Side-chain replacements in a minibinder against a bacterial Fido domain-containing protein

The target is a bacterial Fido domain-containing protein: MNQSQQEKIIDLKKRYHRAIDGRRSTVDLIDSAEISEHIYNSNAIENSTLSLEETEKILLEIELDRYVSPREIFEAKNLERVMRYINKNTDKNVLNKSVILLLHQMLISNIDDTIAGRFRQDGELVRVGSHIAPMPSEIDERMKDMLIEYHTTDTQNIITRISTLHLAFEHTHPFVMAMVELVELLITTY

The starting minibinder is: PSAKEMLDERIRRYENMFEIALKKAIDIIEKGENDPKSLRELVFLHHLIGFFDISLEVLYRLQ

Predicted structure:
Amino acid sequence: MNQSQQEKIIDLKKRYHRAIDGRRSTVDLIDSAEISEHIYNSNAIENSTLSLEETEKILLEIELDRYVSPREIFEAKNLERVMRYINKNTDKNVLNKSVILLLHQMLISNIDDTIAGRFRQDGELVRVGSHIAPMPSEIDERMKDMLIEYHTTDTQNIITRISTLHLAFEHTHPFVMAMVELVELLITTY
Amino acid sequence: PSAKEMLDERIRRYENMFEIALKKAIDIIEKGENDPKSLRELVFLHHLIGFFDISLEVLYRLQ
Repeated sequence: MNQSQQEKIIDLKKRYHRAIDGRRSTVDLIDSAEISEHIYNSNAIENSTLSLEETEKILLEIELDRYVSPREIFEAKNLERVMRYINKNTDKNVLNKSVILLLHQMLISNIDDTIAGRFRQDGELVRVGSHIAPMPSEIDERMKDMLIEYHTTDTQNIITRISTLHLAFEHTHPFVMAMVELVELLITTY
Repeated sequence: PSAKEMLDERIRRYENMFEIALKKAIDIIEKGENDPKSLRELVFLHHLIGFFDISLEVLYRLQ
């Protein structure tokens, strides 16, 4: 059963890569327009240049054939650490504020420890597209509302449920940095 | 459940979600959907697909 699904995934990946080649510039343009201001404010993780082979070498502590920034190295190692943490926790997968802050702490550790594991505070304004993200004083209530909506939403359409959580998280923009990677961890874990 | 059982379950969950995301993204592209909502969903799926690709490699190494 798992081997059959893995064979499907391999085929789908090949189809996807062929299909996306004709759309890549449009996707990149839209992506840049929505994310560029996150990068300005946060030195965002999302534009890693690592190949899968380079990621494997970093996690095995094998020397790379080229210079890779310390940030990219910590991004890969932090992701492995987060995955190990998630795998060890067997209790109910309950998405809550404490888990969100913990995962952010783990993702940003050694990248920017002054912002790791906490929501934006006064003076930390962030631009999202053409708008300024909610003020720091609004974050707790918006995150609470997001979590309530997530926990009460019908799970029949998993992509719609994930997309709704993603949109609410991005609109609230609770952190200075690591928004894309964190939300992807949240929607794929919980 | 043991650590191995939890890892195996997470891998299965990620594989299932990865397959769904790939199918949806391919569908949007092949149907030629170019409205803003479909393009935004495609961007979201593109990032999610990249995340699963890397994350599953990490998880397979933990087996």

All structures and binding outcomes described here are computed predictions, not measurements.

1. The binder replacements R13Q and F44Y are together predicted to be damaging. In the starting design, Arg13 hydrogen-bonds to the backbone of target Thr189, while Phe44 rests against target Ile162, Ser163, His166 and Ile187. Glutamine shortens the first side chain and tyrosine adds a hydroxyl to the second, but the variant cannot be placed reliably, so the cause is uncertain. The starting design remains the running best.

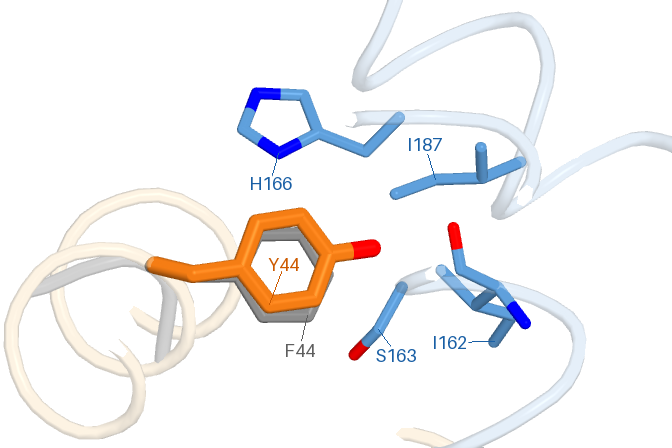
F44Y overlaid on the earlier pose, with the old side chain gray, the new one orange, and target Ile162, Ser163, His166 and Ile187 blue. The close-ups each come from a single predicted structure, whose polar contacts are dashed; the text goes by what most predictions agree on, which may be fewer bonds.

2. The variant with L39W and H46L is predicted to bind far worse. Binder Leu39 ordinarily touches target Ile30, and binder His46 meets target Val27 while hydrogen-bonding to Tyr16. Leucine cannot form that bond, and tryptophan may be too bulky, though no dependable pose emerges to support either explanation.

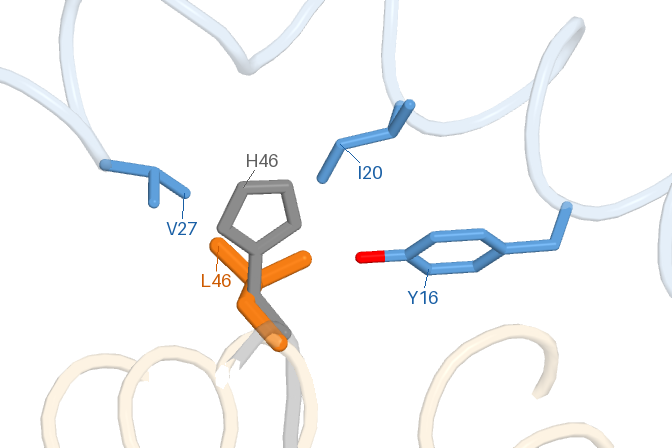
H46L overlaid on the earlier pose, near target Tyr16, Ile20 and Val27.

3. With R10M, R40Q and E41R, the design is expected to be a far stronger binder. Glu41 only grazed target Ile159, whereas Arg41, long and rich in hydrogen-bond donors, lies along target Ile62, Asp65 and Val68 and bonds to the backbone of Arg66. Gln40 reaches target Ile73, where Arg40 had no lasting partner, and Met10 trades a hydrogen bond to target Asn87 for contact with Thr188. The whole binder shifts, moving its Phe44 into a different, largely hydrophobic pocket, so no single replacement can take the credit. This variant becomes the running best.

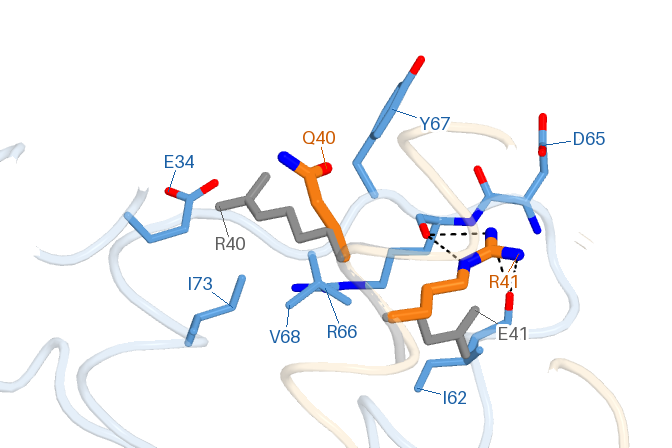
E41R and R40Q, with the old binder overlaid on the new pose, near target Ile62, Asp65, Arg66, Val68 and Ile73.

4. The F44M and I49M variant greatly underperforms the running best in silico. Binder Phe44 sits among target Leu50, Ile58, Ile62, Val68, Glu72, Ile73 and Ala76, of which methionine retains only Ile58, Glu72 and Ile73. Position 49 touches target Tyr16 either way. A flexible chain probably fills the pocket less well than a broad ring, although the two replacements are not separated.

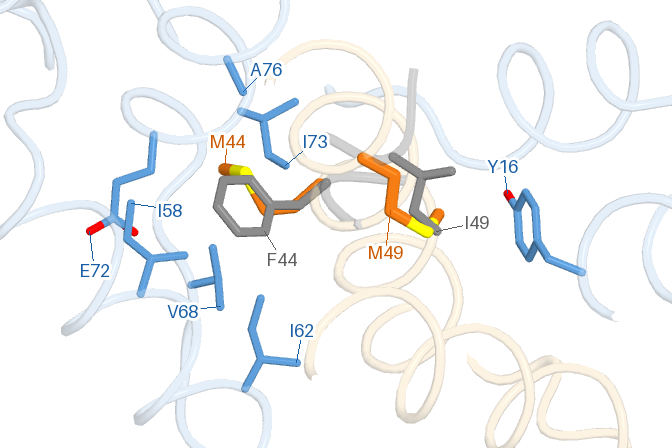
F44M and I49M among target Tyr16, Ile58, Ile62, Val68, Glu72, Ile73 and Ala76.

5. Combining R13I, K37E and H47Y is predicted to be severely damaging. Ile13 loses arginine's salt bridge to target Glu56 and its contact with Leu52. Glu37 leaves target Tyr67 and pairs with Lys57, but approaches the like-charged Glu61. Tyr47 replaces histidine's hydrogen bonds to target Asp31 and Glu80 with one to the Lys77 backbone. The pose shifts, and the new polar contacts apparently fail to repay those lost.

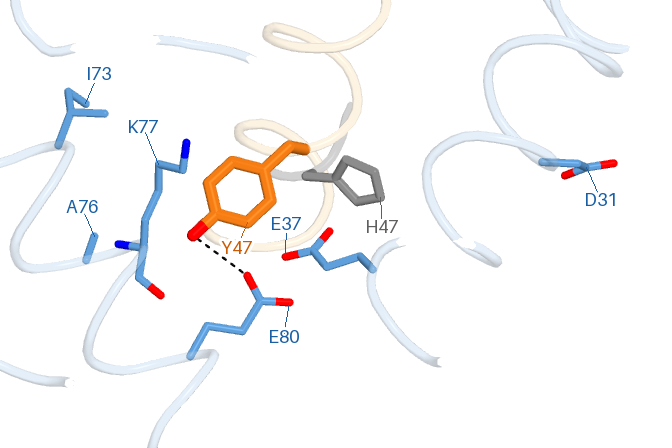
H47Y beside target Asp31, Ala76, Lys77 and Glu80.

6. K37M, R41P and G50H give what is expected to be a much weaker binder. In the running best, Lys37 and Arg41 engage the target loop from Asp65 to Val68, and Gly50 lies just within reach of target Glu80. The variant's placement is uncertain, but proline removes the arginine side chain and may distort the second helix, while histidine may crowd the space glycine leaves.

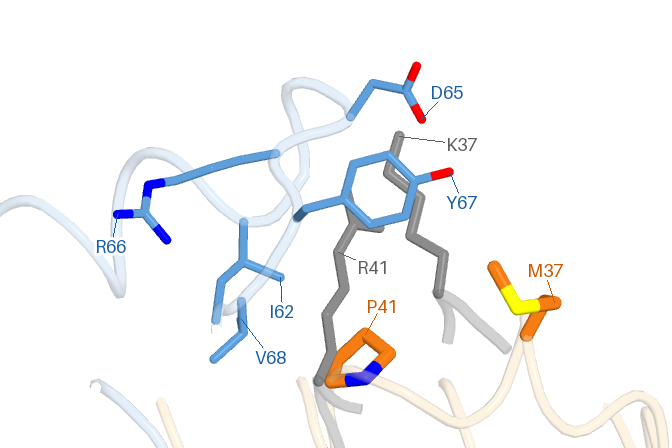
R41P and K37M overlaid on the earlier pose, near target Ile62 and Asp65 to Val68.

7. The variant carrying E15M, K24A and K37L is predicted to bind much worse. Met15 lies against target Gln5, Gln6 and Ile9 but lacks glutamate's hydrogen bond to Gln6. Ala24 gives up target Ile62 and a salt bridge to Glu63, and Leu37 loses target Tyr67. The binder adopts a different pose, perhaps because these charged side chains jointly help to orient it.

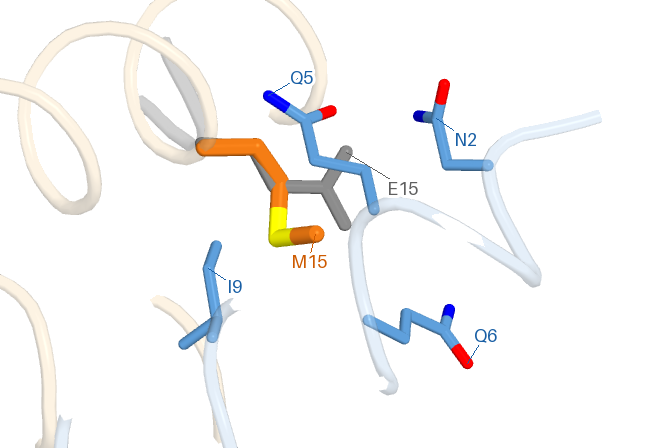
E15M, with the old binder overlaid on the new pose, near target Asn2, Gln5, Gln6 and Ile9.

8. Together, L48Q and I54P are predicted to be highly damaging. Binder Leu48 nestles against target Thr55, Leu59 and Ala76, whereas polar glutamine finds no stable partner. Position 54 moves from target Met83, Arg84 and Asn87 to Ile158 as the pose shifts. Lost hydrophobic contact and a proline within the helix are both plausible causes.

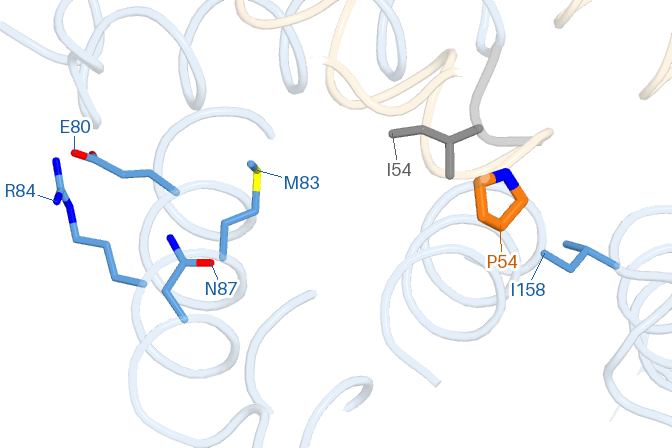
I54P with target Glu80, Met83, Arg84, Asn87 and Ile158.

9. With L22R, I29V and L48T, the design underperforms in silico by a wide margin. In the running best, Leu22 and Ile29 cover a target helix between Leu12 and Arg23, both touching its Tyr16, while binder Leu48 meets target Thr55, Leu59 and Ala76. The variant yields no trustworthy pose. Placing arginine near target Lys13 and trimming two hydrophobic side chains could each contribute.

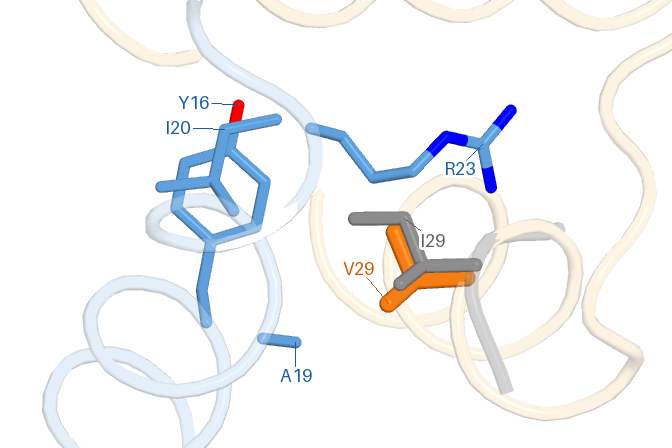
I29V overlaid on the earlier pose, near target Tyr16, Ala19, Ile20 and Arg23.

10. The pair K24R and L62R is predicted to be advantageous. Arg24 lies against target Ile62 and Glu63, though without lysine's salt bridge. Arg62 only skims target Thr188, Thr189 and Tyr190, much as leucine skimmed Thr188. Elsewhere, binder Phe51 gains target Leu185 and binder Leu42 loses target Val27. These contacts do not clearly explain the improvement. Both replacements pass into the running best.

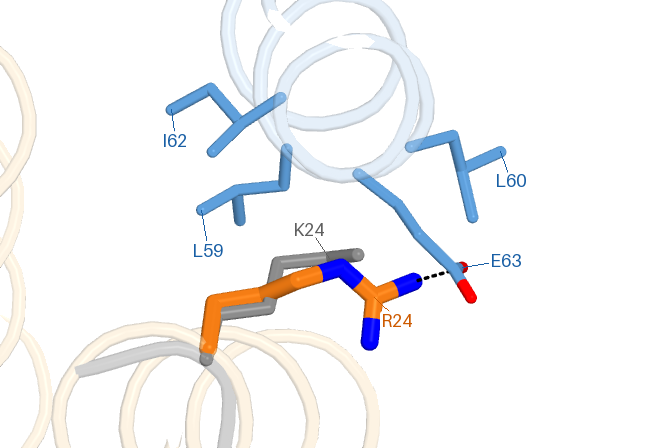
K24R beside target Leu59, Leu60, Ile62 and Glu63.

11. The K23I, G50Y and D53W variant is expected to be a far weaker binder than the new running best. Ile23 keeps contact with target Leu12 and removes a like charge near Lys8, and Tyr50 gains a hydrogen bond to target His17. Trp53, however, exchanges a salt bridge to target Lys13 for packing against Lys13 and His17. The lost charge pair, or the bulk of two new rings, may outweigh the gains.

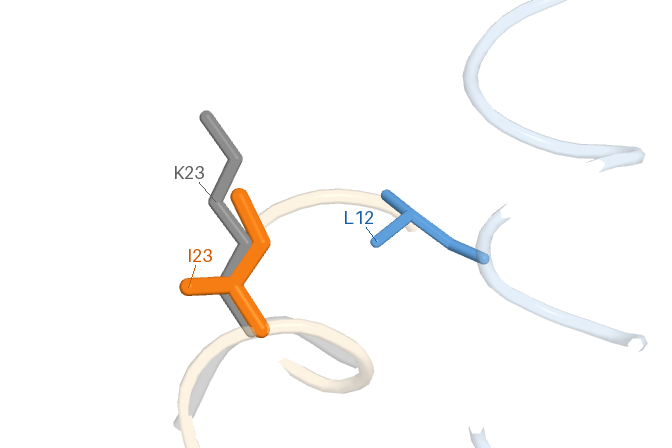
K23I, with the old binder overlaid on the new pose, beside target Leu12.

12. L42Y with I54W is predicted to be tolerated, leaving binding about the same. Position 42 moves from target Ile20 to Tyr16, where it adds a hydrogen bond. Trp54 keeps isoleucine's neighbours, target Met83, Arg84 and Asn87. Both sites seem to have room for an aromatic ring, but the running best is unchanged.

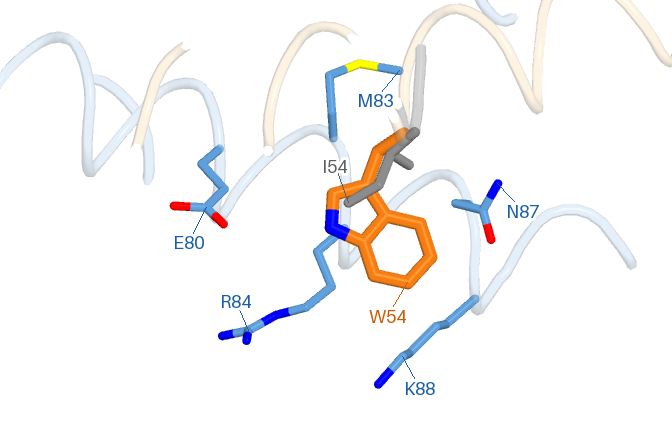
I54W beside target Glu80, Met83, Arg84, Asn87 and Lys88.

13. After A3L and L22F, the design is predicted to bind far worse. Leu3 still touches target Ile159, and Phe22 still meets target Leu12, Lys13 and Tyr16, so the local contacts explain little. The larger side chains may disturb the fit nearby, since binder Asn16 loses its hydrogen bond to target Gln5 and binder Phe18 parts from target Lys13.

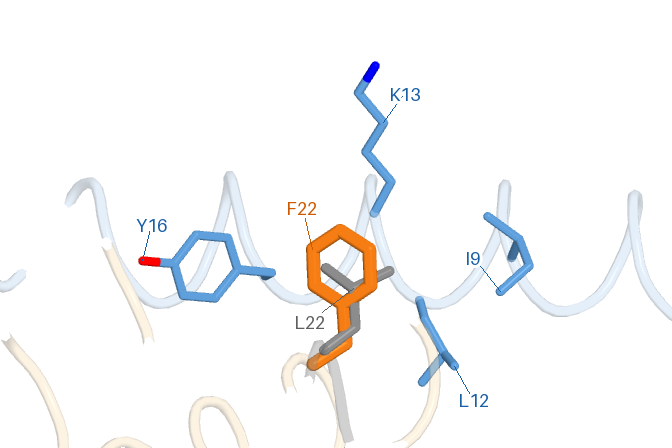
L22F among target Ile9, Leu12, Lys13 and Tyr16.

14. The variant with A25M and F51I underperforms in silico. Met25 stays against target Tyr16, as alanine did. Ile51 retains target Leu79 and Glu80 and adds Ala76, but loses the ring's contacts with Met83 and Leu185. Shorter reach into this hydrophobic patch is a reasonable explanation, though added bulk at position 25 may also matter.

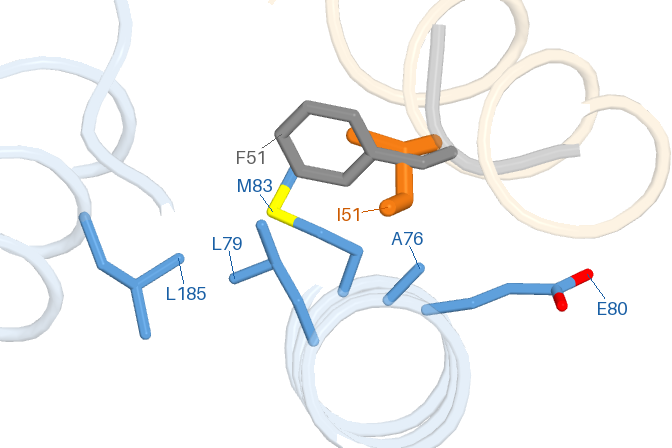
F51I among target Ala76, Leu79, Glu80, Met83 and Leu185.

15. M17I, L42V and L45I leave predicted binding essentially unchanged. Ile17 keeps target Glu56 and swaps Leu59 for Leu52, while Ile45 picks up target Leu59 alongside Ile62. The shorter Val42 only brushes target Ile20, which leucine met more fully. These modest hydrophobic exchanges appear to balance, and none is carried forward.

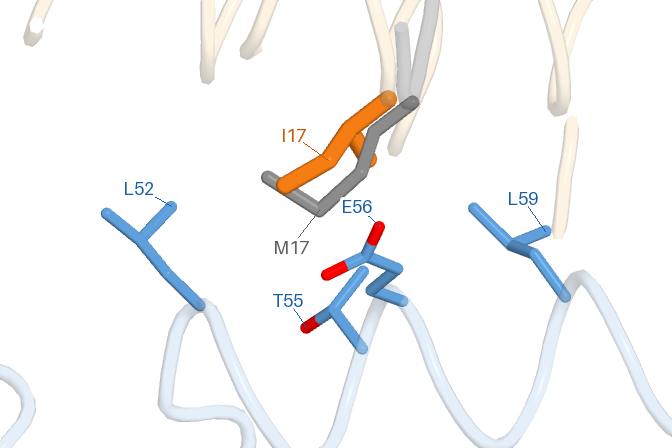
M17I beside target Leu52, Thr55, Glu56 and Leu59.

16. The combination R24S, H46Y and S55N is predicted to be tolerated, with no clear gain. Ser24 largely withdraws from target Ile62 and Glu63, and Asn55 makes fuller contact with target Met83. Tyr46 loses the hydrogen bond to target Tyr16 but touches Ile20 as well as Val27. Neither that bond nor binder Arg24 seems indispensable in this setting. The running best stands.

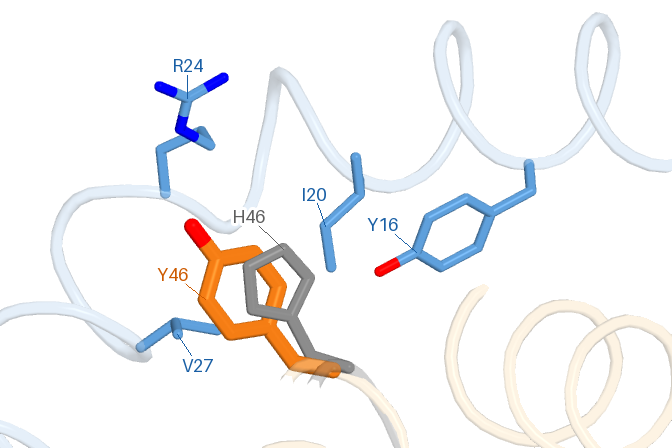
H46Y among target Tyr16, Ile20, Arg24 and Val27.

The best design overall is variant 10, which carries R10M, K24R, R40Q, E41R and L62R and is predicted to bind far better than the start: PSAKEMLDEMIRRYENMFEIALKRAIDIIEKGENDPKSLQRLVFLHHLIGFFDISLEVLYRRQ

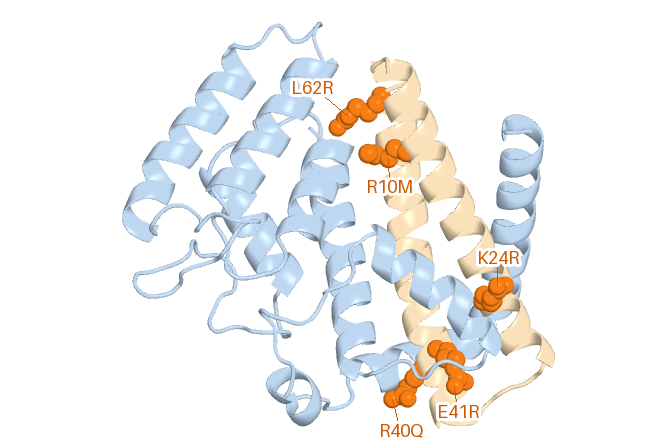
The final complex, with the target pale blue, the binder pale orange and the side chains that differ from the start as orange spheres.

The predictions favor a binder with hydrophobic contacts along both helices. On the first, Leu22 and Ile29 offer aliphatic side chains to the target helix bearing Tyr16. On the second, aromatic Phe44 fills the pocket around target Ile58 and Ile73, Leu48 meets target Leu59, and Phe51 reaches target Met83 and Leu185. The favored polar contacts join binder Arg41 to the backbone of the target loop at Arg66, binder His47 to target Asp31 and Glu80, binder Arg13 to target Glu56, and binder Asp53 to target Lys13.

Binder positions 17, 24, 42, 45, 46, 54 and 55 appear to accept some variation. The predictions disfavor variants that put proline in the second helix, remove the ring at 44 or 51, make 48 polar, enlarge 22 or 50, or replace Lys37 and other charged partners of the target. Because every variant combines replacements, each preference for a single position remains an inference.